# Tuning a minibinder against a Limnohabitans DUF1854 protein

The target is a DUF1854 domain-containing protein from unclassified Limnohabitans.

Target sequence: MTQLMNFQFDQGSSGRWFYVSAEGRQHDNVLAVRSFPVAAPEEGIAIVDVDGKELLWISHLNLLTEALRANILKAMAQREFMPQILKLYGVSGFVAPSTWDIETDRGRTKLLLKGEEDIRRLSGTVLLVTDGHGVQFLIRDLAQMDRHSRKLLDRFL

Starting binder: MTEEELEELLEEYVEDPSLRRRIRRLFRRGILTSEMAEDIFIRYASYPPDENEEFYRRVGERLER

This is the structural model for those sequences.
Amino acid sequence: MTQLMNFQFDQGSSGRWFYVSAEGRQHDNVLAVRSFPVAAPEEGIAIVDVDGKELLWISHLNLLTEALRANILKAMAQREFMPQILKLYGVSGFVAPSTWDIETDRGRTKLLLKGEEDIRRLSGTVLLVTDGHGVQFLIRDLAQMDRHSRKLLDRFL
Amino acid sequence: MTEEELEELLEEYVEDPSLRRRIRRLFRRGILTSEMAEDIFIRYASYPPDENEEFYRRVGERLER
Repeated sequence: MTQLMNFQFDQGSSGRWFYVSAEGRQHDNVLAVRSFPVAAPEEGIAIVDVDGKELLWISHLNLLTEALRANILKAMAQREFMPQILKLYGVSGFVAPSTWDIETDRGRTKLLLKGEEDIRRLSGTVLLVTDGHGVQFLIRDLAQMDRHSRKLLDRFL
Repeated sequence: MTEEELEELLEEYVEDPSLRRRIRRLFRRGILTSEMAEDIFIRYASYPPDENEEFYRRVGERLER
């Protein structure tokens, strides 16, 4: 039988999150942060204060009541906005600046690539693309993308 | 992710030599997978470096015990 963690994590009327420890100490303006958002989205979550200091380590989301889990997930989702590129339909040109017509896990949209330096390769299969408005898009696995998308991407790599 | 790719990313993003050594050690031991390493560097690319150093120092301690 898994023993559930005992703490409070709730959103105040201002929309800011607060954390109350099992000992009853309240910390305001806290964040919930994933250590490995894609590799292990349910493991290694930290509640941190405004200075980034760890207040609580949550080794796995299954240690939380359903109510706490929902609140933690909501807080993380509000902070984590990184659409994953699933497909490229087309590009406006092969020399930056170039507008990419893409499908993402958040819907179809257009990405403005201002310069090729905004494409960062993190491994042989993972790319991070920062668009002209500062939004970061993730290609999590190049090997899983269709042939058309890969051929378009190859022109920029 | 290869160890060579990891070294390039560590040199580019991680300033603390002891954290570099710990990440390298965890990767070689298989405790830190390629996907976990990718998540680390996505965060380094997305947020200020000094916040990342403290955060992943603590995470590394938890993973090593």

All structures and binding changes here are computed predictions, not experimental observations.

## 1. Tyr13Phe + Asp39Lys

The binder's Tyr13 hydrogen-bonds to the target's Arg120. Its Asp39 lies against the target's Phe36–Ala39 loop, bonds to the backbone of Val38 and Ala39, and forms a salt bridge with Arg140. Does Tyr13Phe + Asp39Lys make the binder stickier?

No, it is predicted to be far less sticky, with no reliable placement on the target. Lysine probably brings positive charge to a site suited to an acid, but Tyr13 also loses its hydroxyl, so neither mutation can be blamed alone. The starting binder remains the working design.

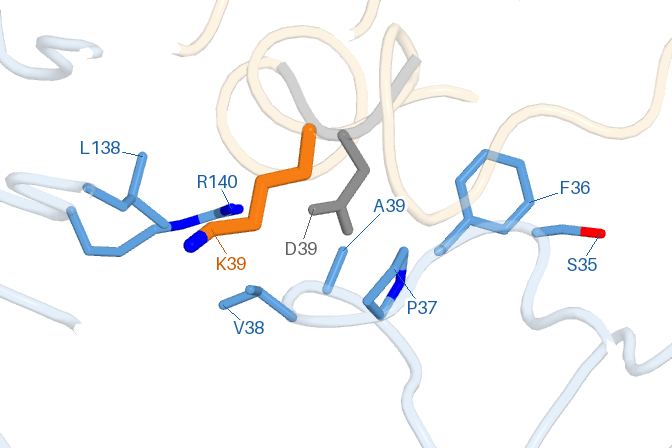
Asp39Lys overlaid on the earlier pose near the target's Ser35–Ala39 and Arg140, with the old side chain gray, the new one orange and target residues blue. Only one of the repeated predictions is pictured each time, with dashes for its possible hydrogen bonds; the discussion ignores those that don't recur across predictions.

## 2. Asp39Met + Ile42Trp

Near Asp39 and its polar bonds, the binder's Ile42 nestles against the target's Met82, Leu122 and Leu138. Is binding preserved in the Asp39Met + Ile42Trp mutant?

No, predicted binding is greatly reduced, and the pose becomes uncertain. Methionine cannot reproduce aspartate's charged bonds, and tryptophan may be too bulky for the hydrophobic patch. Either could account for the loss, and both are dropped.

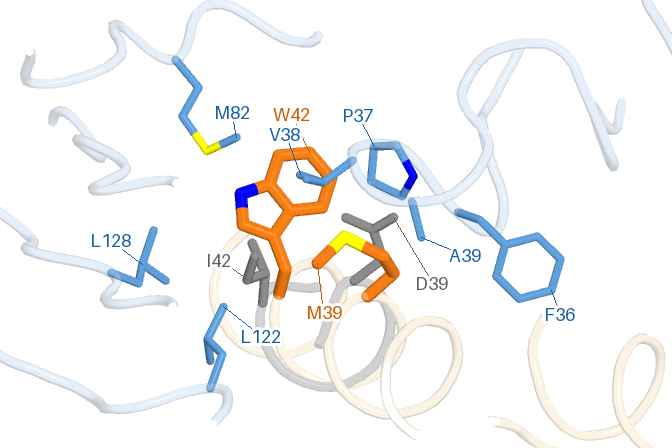
Asp39Met + Ile42Trp with the target's Phe36–Ala39, Met82, Leu122 and Leu128.

## 3. Arg43Lys

Arg43, on the binder's third helix, sits close to the target's Arg79, which is also positive. Would swapping in Arg43Lys be an upgrade?

Yes, it is a predicted upgrade. Lys43 grazes the target's Val33 and Arg34, while binder Tyr56 settles against Ser35 and binder Glu38 stops packing against Ser123. Lysine keeps the charge, so the benefit may come from holding it farther from Arg79. This mutant becomes the working design.

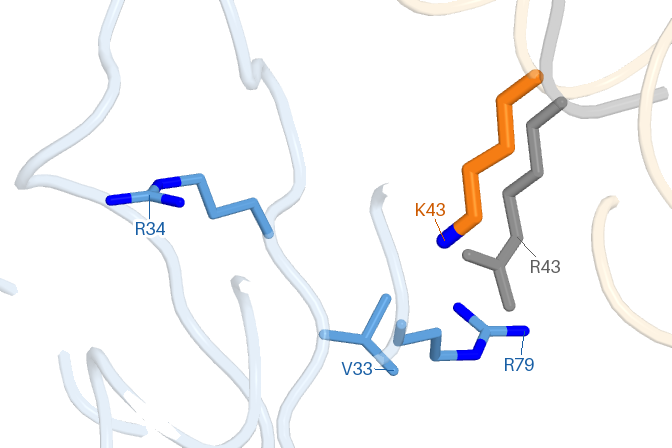
Arg43Lys with the target's Val33, Arg34 and Arg79.

## 4. Phe55Arg + Arg58Lys

On the binder's fourth helix, Phe55 covers the target's Val33, Arg34, Ser35 and Ala46, and Arg58 lies against the target's Glu54. What is the net effect of Phe55Arg + Arg58Lys?

A large net loss in predicted binding. Neither new residue holds a stable contact, the binder shifts, and contacts with the target's Ser35, Gly124 and Leu138 disappear. Replacing a well-packed ring with a charge is a plausible cause, though Arg58Lys may contribute. Neither is kept.

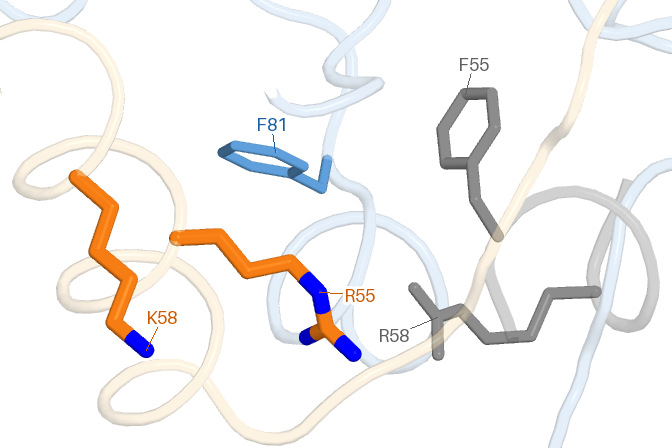
Phe55Arg + Arg58Lys near the target's Phe81, with the old binder overlaid on the new pose.

## 5. Glu35Arg

The binder's Glu35 rests on the target's Val38 and Ala39, and its backbone hydrogen-bonds to Arg140. What is the binding outcome of Glu35Arg?

A predicted reduction. Arg35 keeps the backbone bond and gains a salt bridge with the target's Asp141, but it leaves Val38 and Ala39 and puts positive charge beside Arg140. Those costs seem to outweigh the new bridge, so glutamate stays.

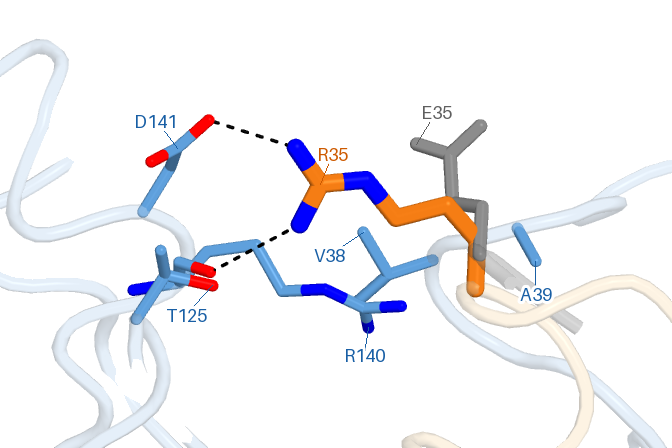
Glu35Arg with the target's Val38, Ala39, Arg140 and Asp141.

## 6. Glu35Ile

Isoleucine offers a hydrophobic side chain where binder Glu35 meets the target's Val38 and Ala39, beside Arg140. Does Glu35Ile make the binder stickier?

No, the mutant is predicted to be much less sticky, and it finds no convincing pose. With Arg140 so close, this spot may prefer a flexible, polar side chain, ideally an acidic one. The working design is unchanged.

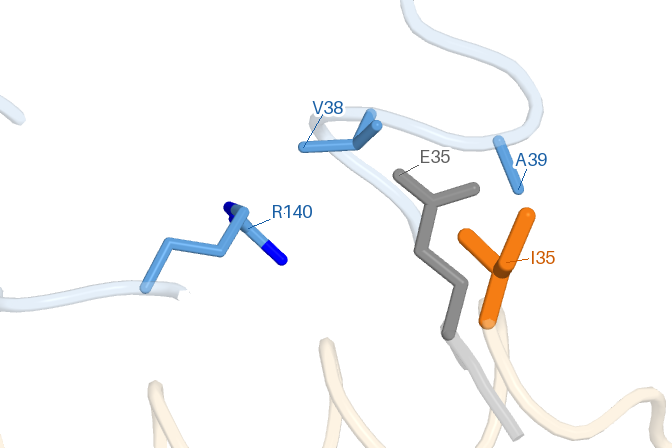
Glu35Ile with the target's Val38, Ala39 and Arg140.

## 7. Phe55Lys

The ring of binder Phe55 spans the target's Val33–Ser35 stretch and Ala46. Is binding preserved with Phe55Lys?

No, predicted binding falls sharply, and the complex cannot be modelled with confidence. This time the position changes alone, showing that its replacement is enough to do the damage. A thin, charged chain is probably a poor substitute for a flat, nonpolar ring. Phe55 is retained.

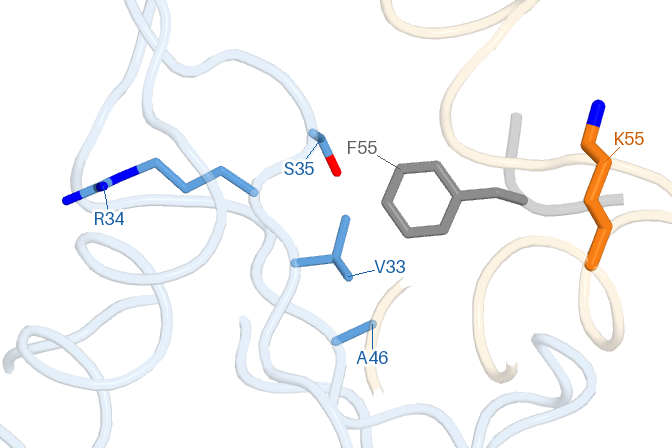
Phe55Lys overlaid on the earlier pose, with the target's Val33, Arg34, Ser35 and Ala46.

## 8. Leu63Val

Near the end of the binder's fourth helix, Leu63 touches the target's Phe36. Suppose Leu63Val is swapped in: is that an upgrade?

No, it is a steep predicted downgrade, leaving no trustworthy pose. Valine is still hydrophobic, but it is shorter and less comfortable in a helix. It may fail to reach Phe36 or loosen the binder's own packing. Leucine stays.

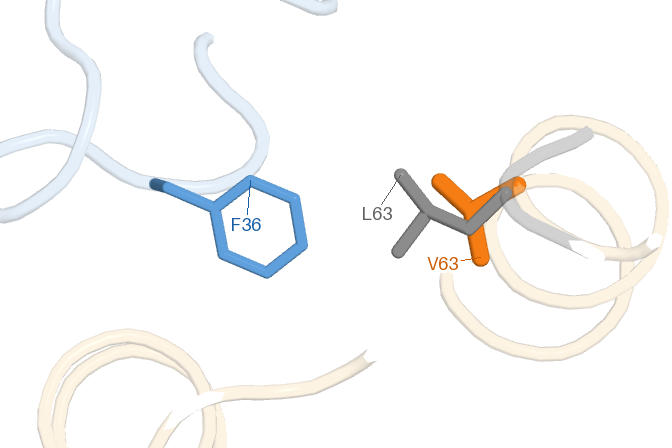
Leu63Val beside the target's Phe36.

## 9. Met36Gln + Lys43Arg

The binder's Met36 presses against the target's Phe36 and Ala39, while Lys43 brushes Val33 and Arg34. What is the net effect of Met36Gln + Lys43Arg?

A heavy net loss in predicted binding, with the binder's position left in doubt. Restoring arginine undoes an earlier gain, but the starting binder held a pose with it. That casts suspicion on the polar glutamine beside Phe36, although it is never tested alone. Both mutations are discarded.

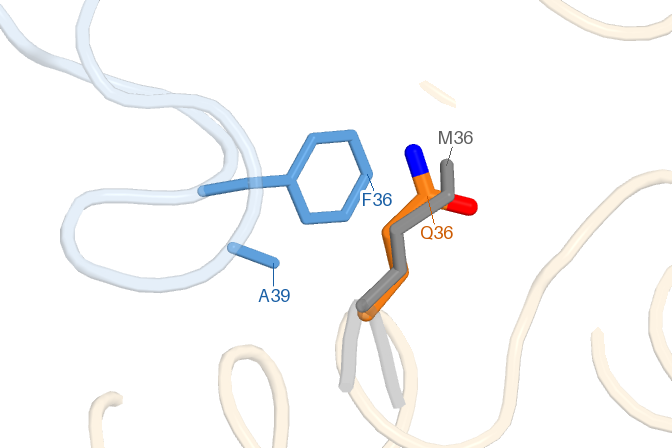
Met36Gln beside the target's Phe36 and Ala39.

## 10. Ile42Val + Phe55Tyr

In the working design, Ile42 contacts the target's Met82, Leu122, Val126 and Leu138, and Phe55 lies over Val33–Ser35 and Ala46. What is the binding outcome of Ile42Val + Phe55Tyr?

A severe predicted reduction, with no dependable pose. Valine may underfill one patch, and tyrosine's hydroxyl may crowd the other. The effects cannot be separated, but even conservative changes are not tolerated together here, and neither is carried forward.

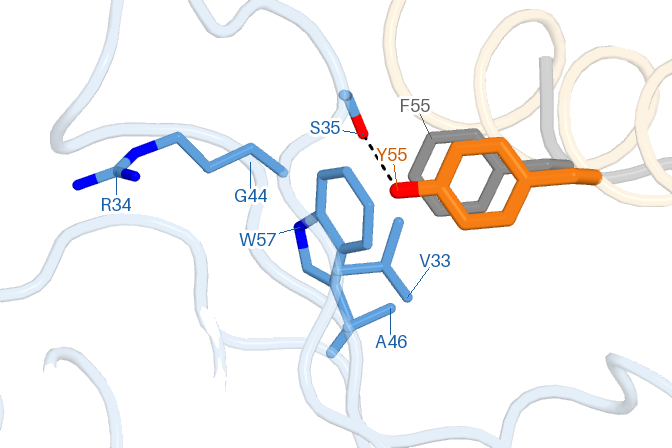
Phe55Tyr with the target's Val33–Ser35, Ala46 and Trp57.

## 11. Glu51Ile

Glu51, early in the binder's fourth helix, makes only glancing contact with the target's Arg79. Does Glu51Ile make the binder stickier?

Yes, it is predicted to be stickier. Ile51 lightly touches the target's Leu31, Val50, Gly52 and Arg79, and the backbone of binder Ala45 gains a hydrogen bond to Gln136. A nonpolar side chain may suit the leucine and valine nearby, though such faint contacts explain the gain only partly. Glu51Ile joins Arg43Lys in the working design.

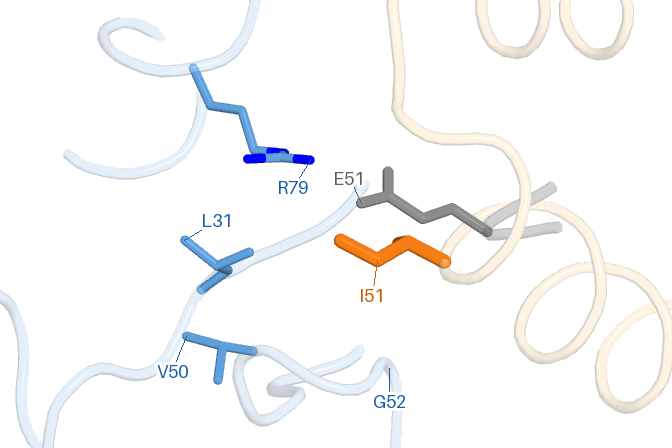
Glu51Ile with the target's Leu31, Val50, Gly52 and Arg79.

## 12. Tyr47Phe

Tyr47, in the loop after the binder's third helix, leans on the target's Arg79. Is binding preserved in the Tyr47Phe mutant?

No, it is predicted to be reduced. Phe47 leaves Arg79 and bonds to the target's Gln136 through its backbone. Binder Lys43 and Asn52 gain contacts with the target's Pro37 and Asp51, respectively, while binder Phe55 loses Arg34. The ring may sit less favorably without its hydroxyl, but these mixed changes give no clear cause. Tyrosine stays.

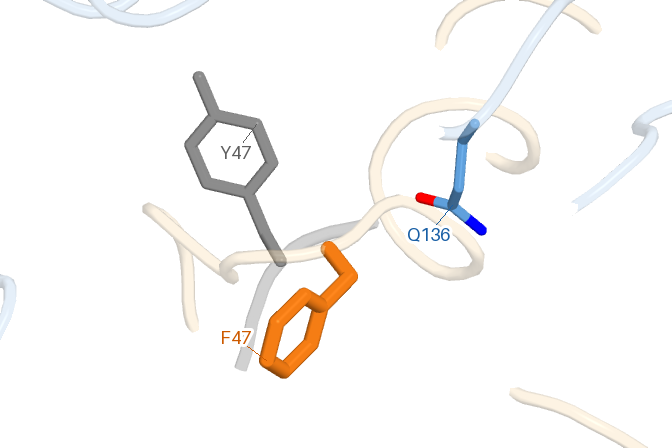
Tyr47Phe near the target's Gln136, with the old binder overlaid on the new pose.

## 13. Tyr47Ala + Arg62Met

Binder Tyr47 rests against the target's Arg79, while binder Arg62 forms a salt bridge with Glu54 and lies on Trp57. Would Tyr47Ala + Arg62Met be an upgrade?

No, the prediction is more of a wash. Ala47 makes no lasting contact, and Met62 packs against the target's Gly44 and Trp57. Binder Arg58 now bridges to Glu54 and joins Phe55 on Trp57, while hydrogen bonds to Ser35 and Gln136 are lost. Gains may offset losses, and neither original residue looks indispensable. The working design stands.

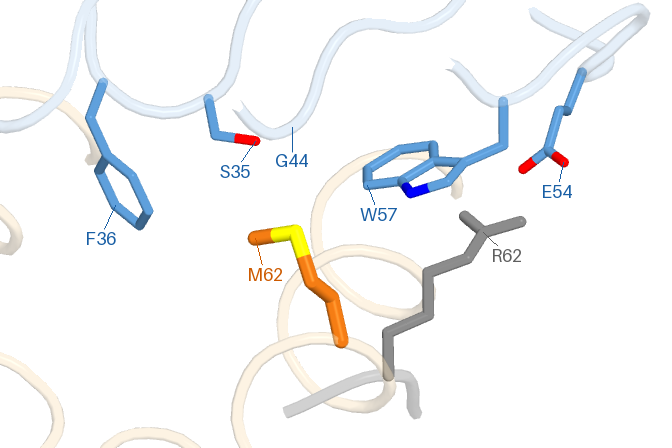
Arg62Met with the target's Gly44, Glu54 and Trp57.

## 14. Glu8Arg + Glu38Asp

Glu8, on the binder's first helix, has no consistent partner on the target. Binder Glu38 hydrogen-bonds to the target's Ser123, touches Val126 and forms a salt bridge with Arg140. What is the net effect of Glu8Arg + Glu38Asp?

A net gain in predicted binding. Arg8 hydrogen-bonds to the backbone of the target's Leu122, and binder Tyr13 now packs against that leucine. Asp38 keeps only Val126, and binder Ala45 loses its bond to Gln136. Firmer attachment of the first helix may outweigh the lost bonds, but neither mutation can be credited alone. Both enter the working design.

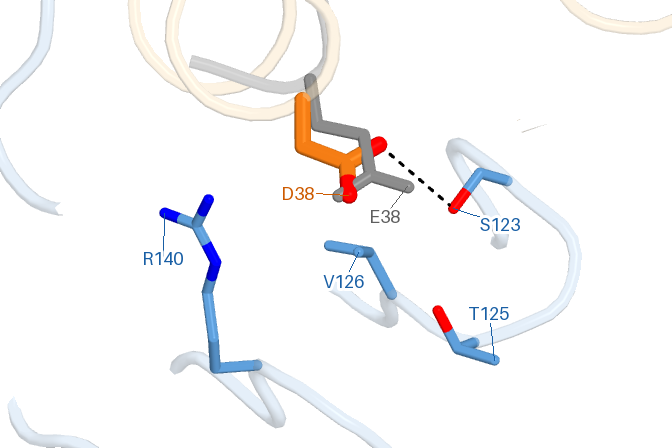
Glu38Asp with the target's Ser123, Val126 and Arg140.

## 15. Arg22Gln + Ser46Leu

The binder's Arg22, on its second helix, has no regular contact with the target, and its Ser46 just skims the target's Met82 and Gln136. What is the binding outcome of Arg22Gln + Ser46Leu?

A predicted reduction. Gln22 remains unengaged, and Leu46 packs against Met82 while binder Ile42 loses that contact. Binder Asp38 and Lys43 pick up the target's Arg140 and Pro37, respectively. Leucine may simply displace a useful neighbor, though Arg22Gln could also affect the binder's fold. Neither is adopted.

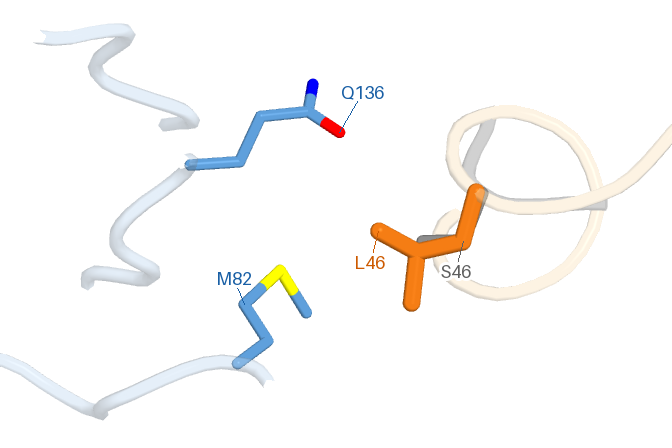
Ser46Leu with the target's Met82 and Gln136.

## 16. Glu35Leu

Binder Glu35 now lies against the target's Ala39 and still bonds to Arg140 through its backbone. Does Glu35Leu make the binder stickier?

No, it is predicted to be far less sticky, with no credible docking position. Leucine suits helices better than isoleucine yet also fares very badly, suggesting that lost polarity is the problem. Even arginine kept a pose here. Glutamate remains.

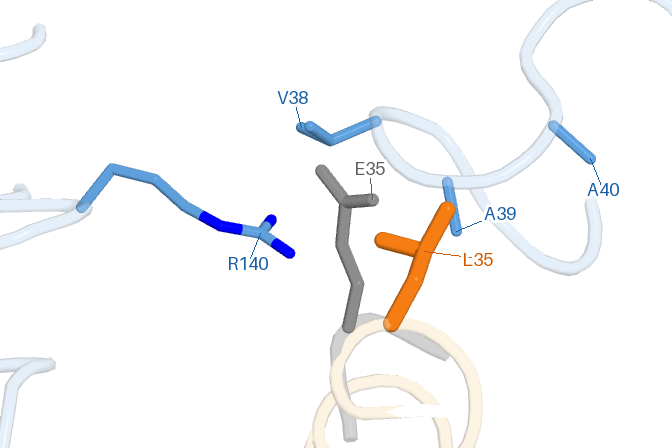
Glu35Leu overlaid on the earlier pose, with the target's Val38, Ala39, Ala40 and Arg140.

## 17. Arg22Gln + Ala45Ile

Binder Arg22 has no stable target partner, while binder Ala45 sits against the target's Leu122. Is binding preserved with Arg22Gln + Ala45Ile?

No, predicted binding drops a long way. Gln22 again stays out of contact. Ile45 touches both Leu122 and Leu128 on the target, but binder Tyr13 loses its hold on Leu122. The extra bulk may crowd this patch, although Arg22Gln appears in both this mutant and the weakened Ser46Leu one and may share the blame. Both mutations are left out.

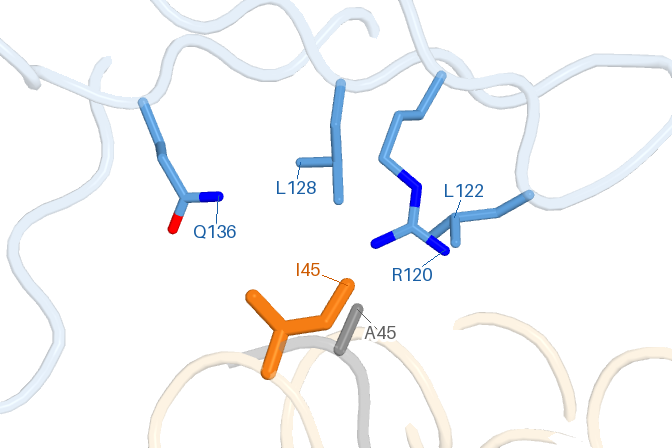
Ala45Ile with the target's Arg120, Leu122, Leu128 and Gln136.

## What this target wants

The best design carries Glu8Arg + Glu38Asp + Arg43Lys + Glu51Ile. It is predicted to bind far better than the starting binder, and its interface is modelled with confidence.

Final binder: MTEEELERLLEEYVEDPSLRRRIRRLFRRGILTSEMADDIFIKYASYPPDINEEFYRRVGERLER

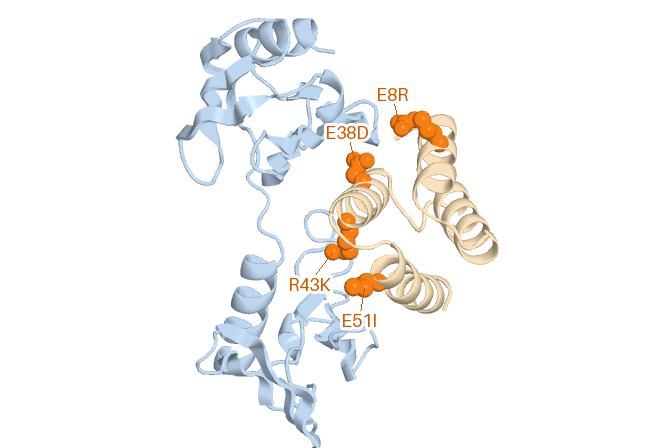
The final complex, with the target pale blue, the binder pale orange and the side chains changed from the start shown as orange spheres.

The predictions favor hydrophobic side chains around the target's Phe36, supplied by binder Leu32, Met36, Ile40, Val59 and Leu63. They also favor keeping Phe55 over the target's Val33–Ser35 and Ile42 against Met82, Val126 and Leu138. Leu63 and Phe55 have the most direct support, since each suffers when replaced alone.

Near the target's Arg140, the predictions favor acidic binder residues: Glu35 and probably Asp39, which also bonds to the backbone of Val38 and Ala39. Along the target's Arg120–Gly124, the first helix contributes Glu12 and Tyr13 at Arg120, with Leu9 and Arg8 at Leu122; Arg8 is supported only together with Asp38. Lysine is preferred to arginine at binder position 43, and isoleucine to glutamate at 51. Positions 47 and 62 allow some freedom when changed together, though phenylalanine alone at 47 is disfavored.

The predictions argue against hydrophobic or positive residues at binder position 35, positive charge at 55 and a shorter side chain at 63. More tentatively, because the evidence comes from paired mutations, they discourage removing the acid at 39, putting a polar residue at 36, resizing 42, or adding bulk at 45 and 46.